# Substitutions in a nanobody directed at a VapC family toxin

The target was a type II toxin-antitoxin system VapC family toxin from Alphaproteobacteria.

Target sequence: MKFVLADTSVWIDHFRASSPEFDAELRRKNVLMHEFVKGELSLGNLARRRLALAMLDRLDGISTARNSEVLELVEENKLFGRGIGWVDVHLLASLRLRADVRLWTRDKRLYRAAEDLGFGVSGLH

Starting binder, a nanobody numbered sequentially along its chain: EVQLVESGGGLVQAGGSLRLSCVASGISVSSLHQAWYRQPPGNERDWVATIGKNFTYKADSVKGRFTVSRDNAKNTLYLQMNSLEPEDTATYYCWDVDNRIWGQGTLVTVSS

A model of the two together, with the target as the first chain:
């Protein structure tokens, strides 16, 4: 998988203490931004807020799935009751639109859901 | 057995148009998601567009120029390419999400 889609928690960790692995993906322009992850980050207390938001705005985006397609994904794959949130299922729905993007997450529940759907995943180590 | 076969590639001058087809066998194209990718010479495959059940999604680089559609009665996915540029030169592949199957590809060459 060439591209990476990181959840909000991975981005928060990156802003606190960047890792060589995530920095490498950023330098290669492999990190795609989901508009809902950008929205969640914008609600936080970001150090050097204007610089951080400007950097996020320059990232290539991933398409946001329509809410009806997200709700279909949830029902068809029984994603309810698994402790994952609405933004999380939106990330999964966006991954379904692509063959070349993997999820980067620290959340074991989201990681498992993505694996069960057959998406590439990383970030638990 | 599931197969995808692309056709309609060829040589076209810049500014021209071309329509690609991807005929599916062994599945119904009413399956939820199918996509077009392209691989420029010497480069990696790049996403072009995805068609969902009721919606389409396109890369920014092709918005306004390319249209993805399908005809369920013919089990066929289409890519209409307008205002072609030399940078659109690539082998074009169709991909089925649920079966994770690639077609064999069709070459598009856009000359200046």

All structures and binding effects described here were computed rather than measured.

## Design 1: p.His33Tyr

The CDR1 substitution p.His33Tyr appeared to improve predicted binding to the target. Histidine had hydrogen-bonded to target Glu69 and rested against target Arg96. Tyrosine hydrogen-bonded to both and lay against them and target Leu97, although binder Trp95 lost contact with target Arg98. The larger ring probably covered this helical surface more fully while still offering a polar group. This design became the running best.

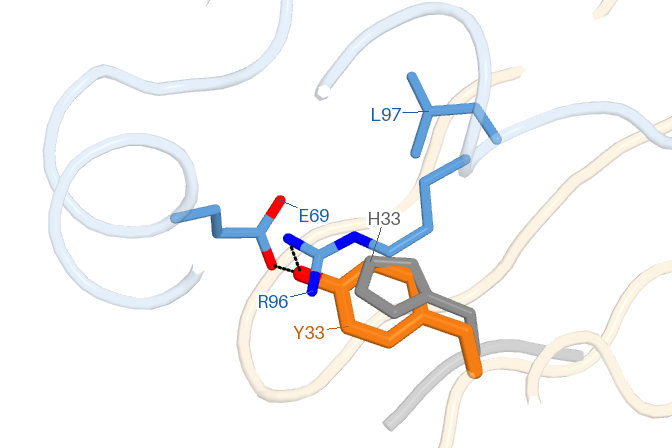
p.His33Tyr beside target Glu69, Arg96 and Leu97, with the old side chain gray, the new one orange and target residues blue. These views use one predicted model apiece and draw its polar contacts as dashes; the description keeps to bonds found in a majority of the models.

## Design 2: p.Thr50Lys

The p.Thr50Lys variant was predicted to bind the target far worse than the running best. In CDR2, Thr50 had sat against target Leu97 and hydrogen-bonded to its backbone. The variant could not be placed reliably on the target, so its contacts were unknown, but a long, charged side chain plausibly suited this site poorly. Threonine was retained.

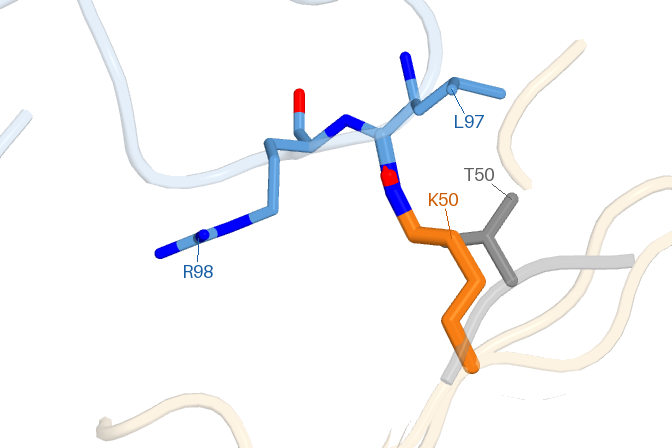
p.Thr50Lys with target Leu97 and Arg98.

## Design 3: p.Thr50Arg and p.Phe55Arg

With p.Thr50Arg and p.Phe55Arg in CDR2, the binder was expected to bind far less tightly. Arg50 still touched target Leu97 but lacked threonine's bond to its backbone. Phe55 had lain against target Arg66 and Glu69, whereas Arg55 brought a positive charge close to that arginine. Binder Tyr33 also lost its hold on target Arg96. The missing bonds and charge repulsion may all have contributed, and neither substitution was kept.

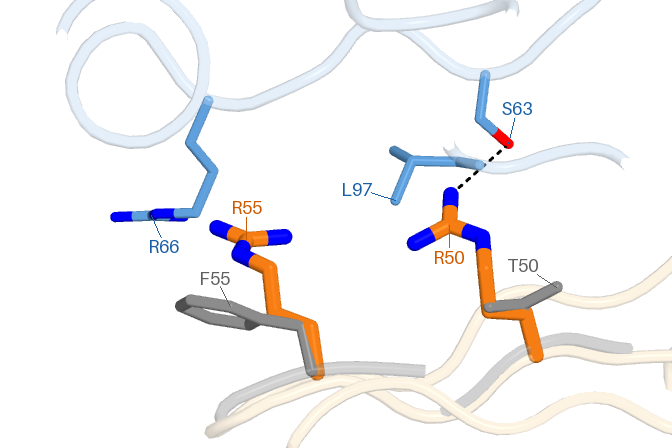
p.Phe55Arg and p.Thr50Arg with target Ser63, Arg66 and Leu97, the old binder laid onto the new pose.

## Design 4: p.Thr50Ile

On its own, p.Thr50Ile appeared to impair predicted binding severely. Isoleucine, branched like threonine but without a hydroxyl, preserved contact with target Leu97 and lost the hydrogen bond to its backbone. Among other changes, a salt bridge formed between binder Asp98 and target Arg96, while that between binder Lys53 and target Glu72 disappeared. Together with the lysine and arginine variants, this suggested that position 50 needed a small hydroxyl-bearing side chain. Design 1 remained the running best.

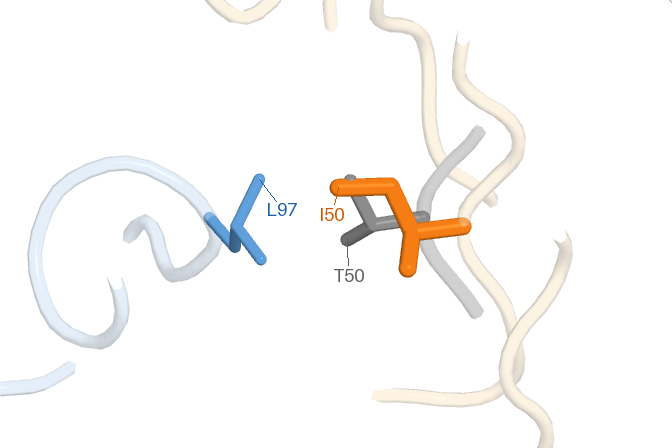
p.Thr50Ile next to target Leu97.

## Design 5: p.Tyr57Leu and p.Arg100Met

The variant carrying p.Tyr57Leu and p.Arg100Met was computed to bind far worse. In CDR2, Tyr57 had spanned target Ser63, Ala65, Glu69 and Leu97, hydrogen-bonding to Glu69 and the Arg66 backbone. In CDR3, Arg100 had bonded to the backbone of target Leu117 and Gly118. Neither nonpolar replacement could donate side-chain hydrogen bonds, a possible cause, but no dependable model of the complex emerged to show this. Both were discarded.

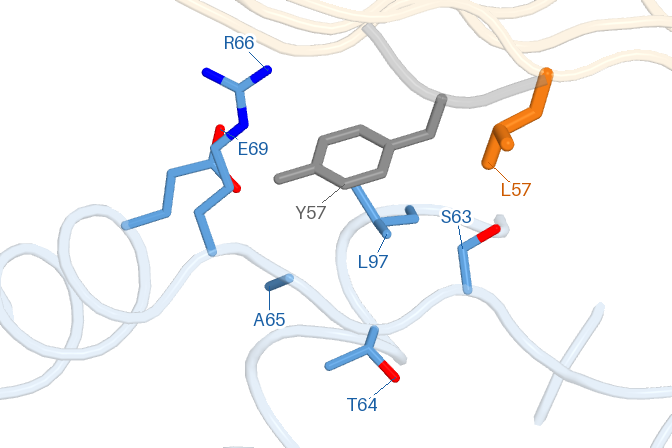
p.Tyr57Leu among target Ser63, Thr64, Ala65, Arg66, Glu69 and Leu97.

## Design 6: p.Leu32Ser and p.Phe55Ala

With p.Leu32Ser and p.Phe55Ala, the binder was predicted to bind about as tightly as the running best. Position 32 in CDR1 made no persistent target contact before or after. Ala55 still met target Arg66, and its backbone hydrogen-bonded to target Glu69. At target Arg96, a salt bridge from binder Asp98 appeared as the hydrogen bond from binder Tyr33 vanished. The phenyl ring seemed dispensable, but the pair was not adopted.

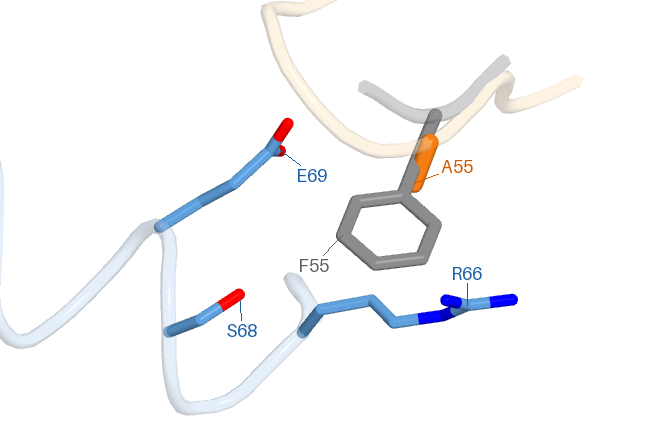
p.Phe55Ala with target Arg66, Ser68 and Glu69.

## Design 7: p.Asn54Ser and p.Phe55Ala

Together, p.Asn54Ser and p.Phe55Ala appeared to have essentially no effect on predicted binding. In CDR2, Asn54 had only grazed target Glu69, whereas Ser54 hydrogen-bonded to target Ser68 and Glu69. Ala55 again touched target Arg66 and bonded to Glu69 through its own backbone. The new polar contacts may merely have offset the lost ring and the cost of displacing water. The running best was unchanged.

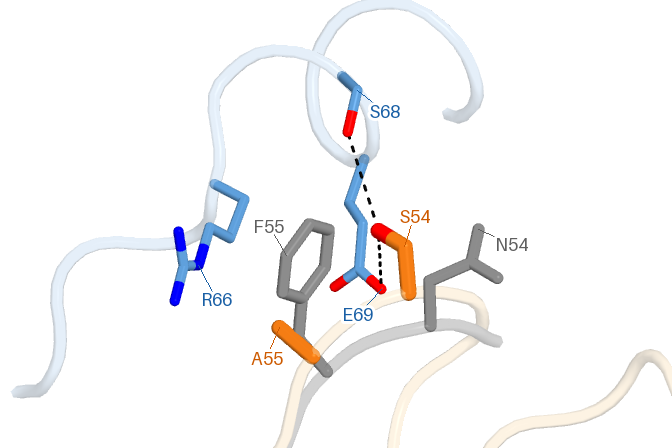
p.Phe55Ala and p.Asn54Ser beside target Arg66, Ser68 and Glu69.

## Design 8: p.Tyr33Arg and p.Val97Thr

The p.Tyr33Arg and p.Val97Thr variant was expected to bind about the same. Arg33 gave up tyrosine's hydrogen bonds and its contacts with target Glu69 and Leu97, and lay against the like-charged target Arg96. Thr97 in CDR3 touched that arginine as valine had, and binder Glu44 gained contact with target Lys2. These contacts did not readily explain why the changes were tolerated. Neither was carried forward.

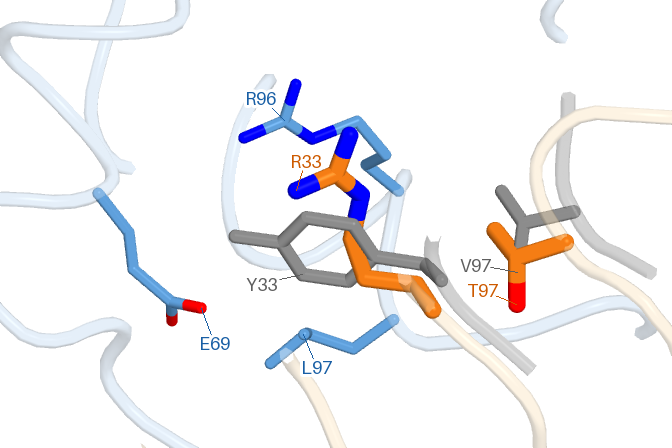
p.Tyr33Arg and p.Val97Thr with target Glu69, Arg96 and Leu97.

## Design 9: p.Gln34Val and p.Lys53Arg

With p.Gln34Val and p.Lys53Arg, the binder was predicted to bind more tightly. In CDR2, Lys53 had formed a salt bridge with target Glu72. Arg53 reached both Glu72 and Glu76, despite approaching target Arg96. Binder Glu44 and Asp98 gained salt bridges to target Lys2 and Arg96, respectively, while binder Tyr33 lost its hydrogen bond to the latter.

Arginine's broad charged group probably suited the glutamates on successive helical turns. Position 34 in CDR1 had no lasting target contact in either form, but an indirect contribution could not be excluded. This design became the running best.

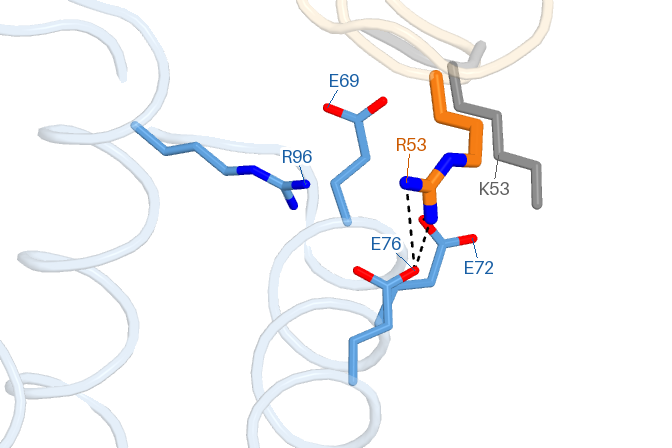
p.Lys53Arg with target Glu69, Glu72, Glu76 and Arg96.

## Design 10: p.Arg100Lys

The substitution p.Arg100Lys appeared to impair modelled binding relative to design 9. Arginine had hydrogen-bonded to the backbone of target Leu117 and Gly118, whereas lysine only brushed those residues. Because the charge was conserved, the reach and hydrogen-bonding geometry of the guanidinium group were probably what mattered. Arginine was retained.

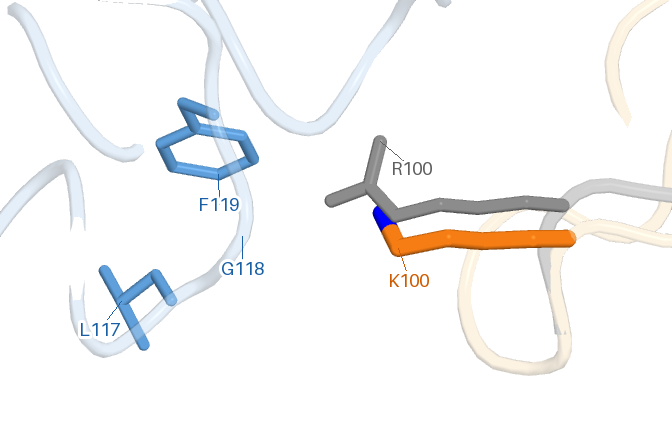
p.Arg100Lys near target Leu117, Gly118 and Phe119.

## Design 11: p.Tyr33Lys and p.Thr50Ile

The variant combining p.Tyr33Lys and p.Thr50Ile was computed to bind far worse, and its position on the target was uncertain. It lacked both the ring that had covered target Glu69, Arg96 and Leu97 and the hydroxyl suited to the Leu97 backbone. Since p.Thr50Ile alone had been highly unfavorable in design 4, the lysine's share could not be judged. Neither was kept.

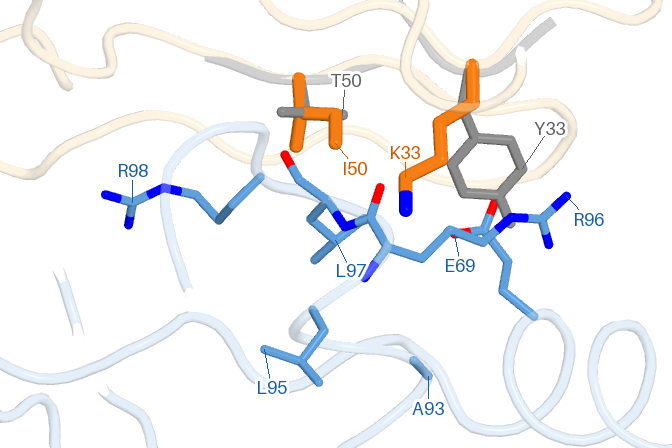
p.Tyr33Lys and p.Thr50Ile laid onto the earlier design's pose, with target Glu69, Ala93, Leu95, Arg96, Leu97 and Arg98.

## Design 12: p.Gly52Tyr, p.Phe55Asn and p.Asp98Glu

With p.Gly52Tyr, p.Phe55Asn and p.Asp98Glu, the binder was expected to bind less tightly. In CDR2, Tyr52 leaned on target Glu69, which glycine had scarcely reached, and hydrogen-bonded to target Glu72. Asn55 bonded to target Arg66 and Glu69, where phenylalanine had simply rested. In CDR3, however, Glu98 lost aspartate's salt bridge to target Arg96. The bridge from binder Glu44 to target Lys2 also disappeared, as did the bond from the binder's Arg53 backbone to target Glu69. The losses may have outweighed the gains, and the set was dropped.

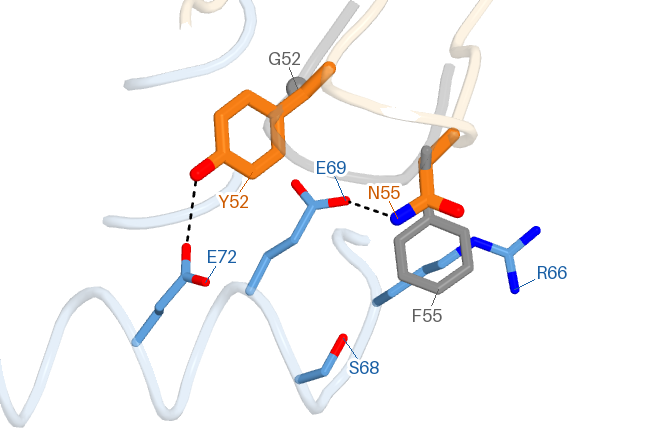
p.Phe55Asn and p.Gly52Tyr with target Arg66, Ser68, Glu69 and Glu72.

## Design 13: p.Ala35Pro

The CDR1 substitution p.Ala35Pro appeared to weaken predicted binding greatly. Both residues made only marginal contact with target Leu97. Binder Tyr37 gained a hydrogen bond to the backbone of target Asp100, and binder Arg100 lost its bond to target Leu117. These modest changes did not explain so large an effect. Proline, which restricts the backbone and lacks an amide hydrogen, may have disturbed the nanobody's fold. Alanine was retained.

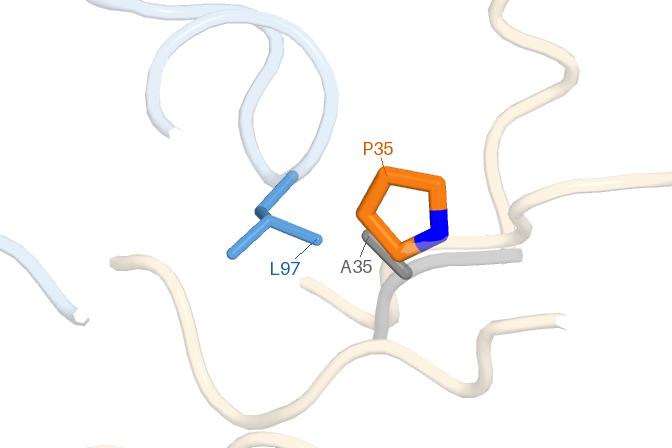
p.Ala35Pro near target Leu97.

## Design 14: p.Arg100Trp

The p.Arg100Trp variant was predicted to bind far worse. Tryptophan made only glancing contact with target Met1 and Gly118, and arginine's hydrogen bonds to the backbone of target Leu117 and Gly118 were gone. Aromatic bulk apparently could not replace hydrogen-bond donors held at the right distance and angle. Design 9 remained the running best.

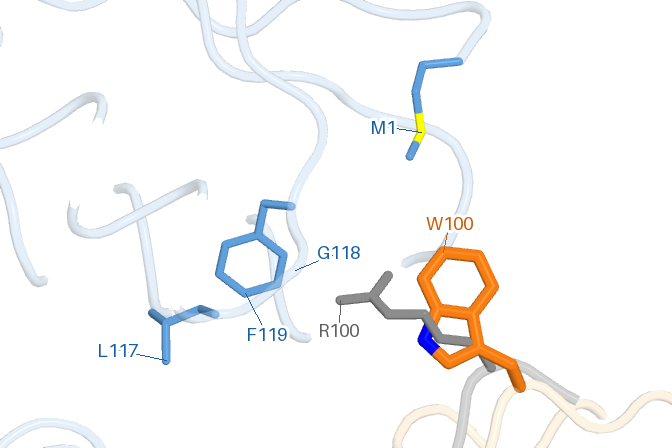
p.Arg100Trp with target Met1, Leu117, Gly118 and Phe119.

## Design 15: p.Asn54Lys, p.Tyr57Trp and p.Arg100Phe

With p.Asn54Lys, p.Tyr57Trp and p.Arg100Phe, the binder was computed to bind less tightly. Lys54 lost the bond that asparagine's backbone had made to target Glu69. Trp57 covered the same residues as tyrosine but exchanged hydrogen bonds to target Arg66 and Glu69 for bonding to the Thr64 backbone. Phe100 touched target Gly118 without arginine's bonds. Binder Tyr33 and Arg53 also stopped bonding to target Glu69, so erosion of that polar network was a plausible contributor. None of the substitutions was kept.

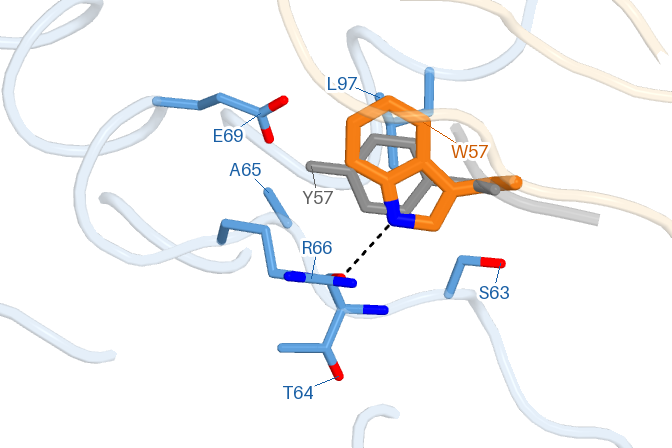
p.Tyr57Trp among target Ser63, Thr64, Ala65, Arg66, Glu69 and Leu97.

## Design 16: p.Asn54Ser, p.Phe55Ala and p.Val97Ser

In combination, p.Asn54Ser, p.Phe55Ala and p.Val97Ser appeared to improve predicted binding. Ser54 kept its backbone bond to target Glu69 and added side-chain bonds to target Ser68 and Glu69. Ala55 stayed against target Arg66 and bonded to Glu69 through its own backbone, although binder Tyr57 no longer lay against that glutamate. Ser97 hydrogen-bonded to the backbone of target Arg96, a residue valine had only rested against.

The first two substitutions had been neutral in design 7, which suggested a role for Ser97. However, the background had since acquired Val34 and Arg53, so the cause was not isolated. This design became the running best.

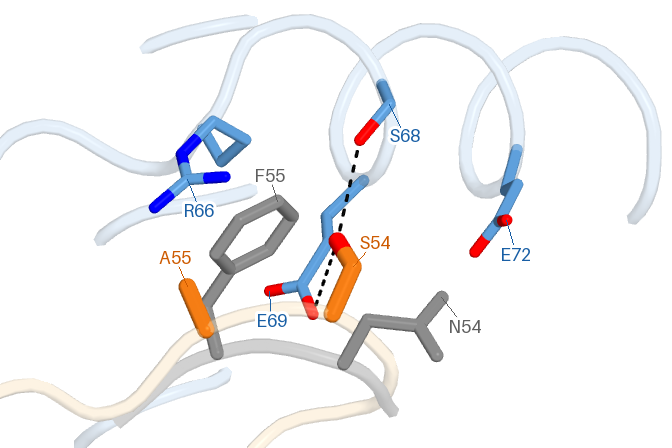
p.Asn54Ser and p.Phe55Ala with target Arg66, Ser68, Glu69 and Glu72.

## Design 17: p.Ala35Leu, p.Ser54Thr and p.Arg100Asn

The p.Ala35Leu, p.Ser54Thr and p.Arg100Asn variant was expected to bind far worse than design 16. Leu35 pressed against target Arg98, whereas alanine had skimmed target Leu97. Thr54 kept only its backbone bond to target Glu69, and Asn100 lost arginine's contacts with target Leu117, Gly118 and Phe119. The binder shifted, and its framework Tyr37 lost hydrogen bonds to target Arg98 and Asp100. Added bulk or the lost CDR3 anchor could have displaced it. The set was discarded.

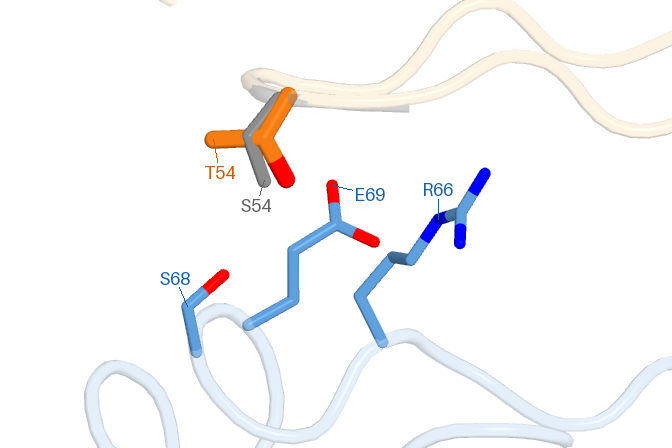
p.Ser54Thr beside target Arg66, Ser68 and Glu69.

## Design 18: p.Arg53Glu and p.Tyr57Ile

With p.Arg53Glu and p.Tyr57Ile, the binder was predicted to bind far less tightly. Glu53 placed a negative charge beside target Glu72 and Glu76, where arginine had formed salt bridges. Ile57 still touched target Ser63 and Leu97 but lost Ala65 and the hydrogen bonds to Arg66 and Glu69. Binder Ser54 also lost its bonds to the target. Repulsion and removal of the tyrosine probably both mattered, and neither substitution was kept.

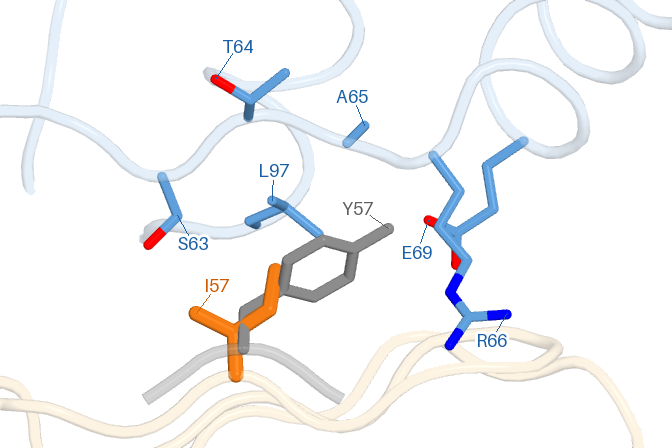
p.Tyr57Ile among target Ser63, Thr64, Ala65, Arg66, Glu69 and Leu97.

## The final design

Design 16 was the best overall, carrying p.His33Tyr, p.Gln34Val, p.Lys53Arg, p.Asn54Ser, p.Phe55Ala and p.Val97Ser. It was predicted to bind far better than the starting nanobody, and its interface was modelled with confidence.

Final sequence: EVQLVESGGGLVQAGGSLRLSCVASGISVSSLYVAWYRQPPGNERDWVATIGRSATYKADSVKGRFTVSRDNAKNTLYLQMNSLEPEDTATYYCWDSDNRIWGQGTLVTVSS

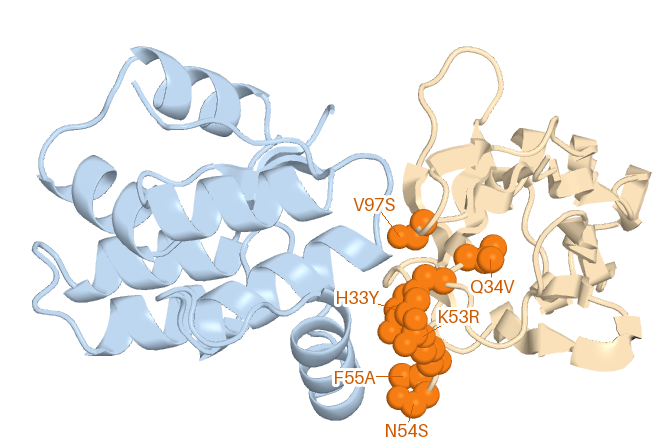
The whole final complex, with the target pale blue, the binder pale orange and side chains that differ from the start as orange spheres.

## What the predictions favored

The predictions favored a binder that surrounded target Glu69 with hydrogen bonds and covered target Leu97. Tyrosines at binder positions 33 and 57 did both, although Arg33 was tolerated in one pairing. Binder Thr50 and Arg100 supplied a compact hydroxyl and a long guanidinium group for the target backbone, and every design replacing either fared worse. The binder's Tyr37, Trp47, Trp95 and Trp102 lined the target loop from Arg98 to Asp100, but were never varied.

Support for other preferences came only from combined substitutions. These favored arginine at binder position 53, facing target Glu72 and Glu76, and small residues at 54, 55 and 97 that hydrogen-bonded through a hydroxyl or the backbone. The acidic binder residues Glu44 and Asp98 complemented target Lys2 and Arg96.

The predictions disfavored proline at binder position 35, nonpolar or long charged residues at 50, and even the conservative lysine at 100. Combinations that removed Tyr57 or put a negative charge at 53 also fared poorly. Overall, they favored adding polar contacts while preserving the existing bonds to the target backbone.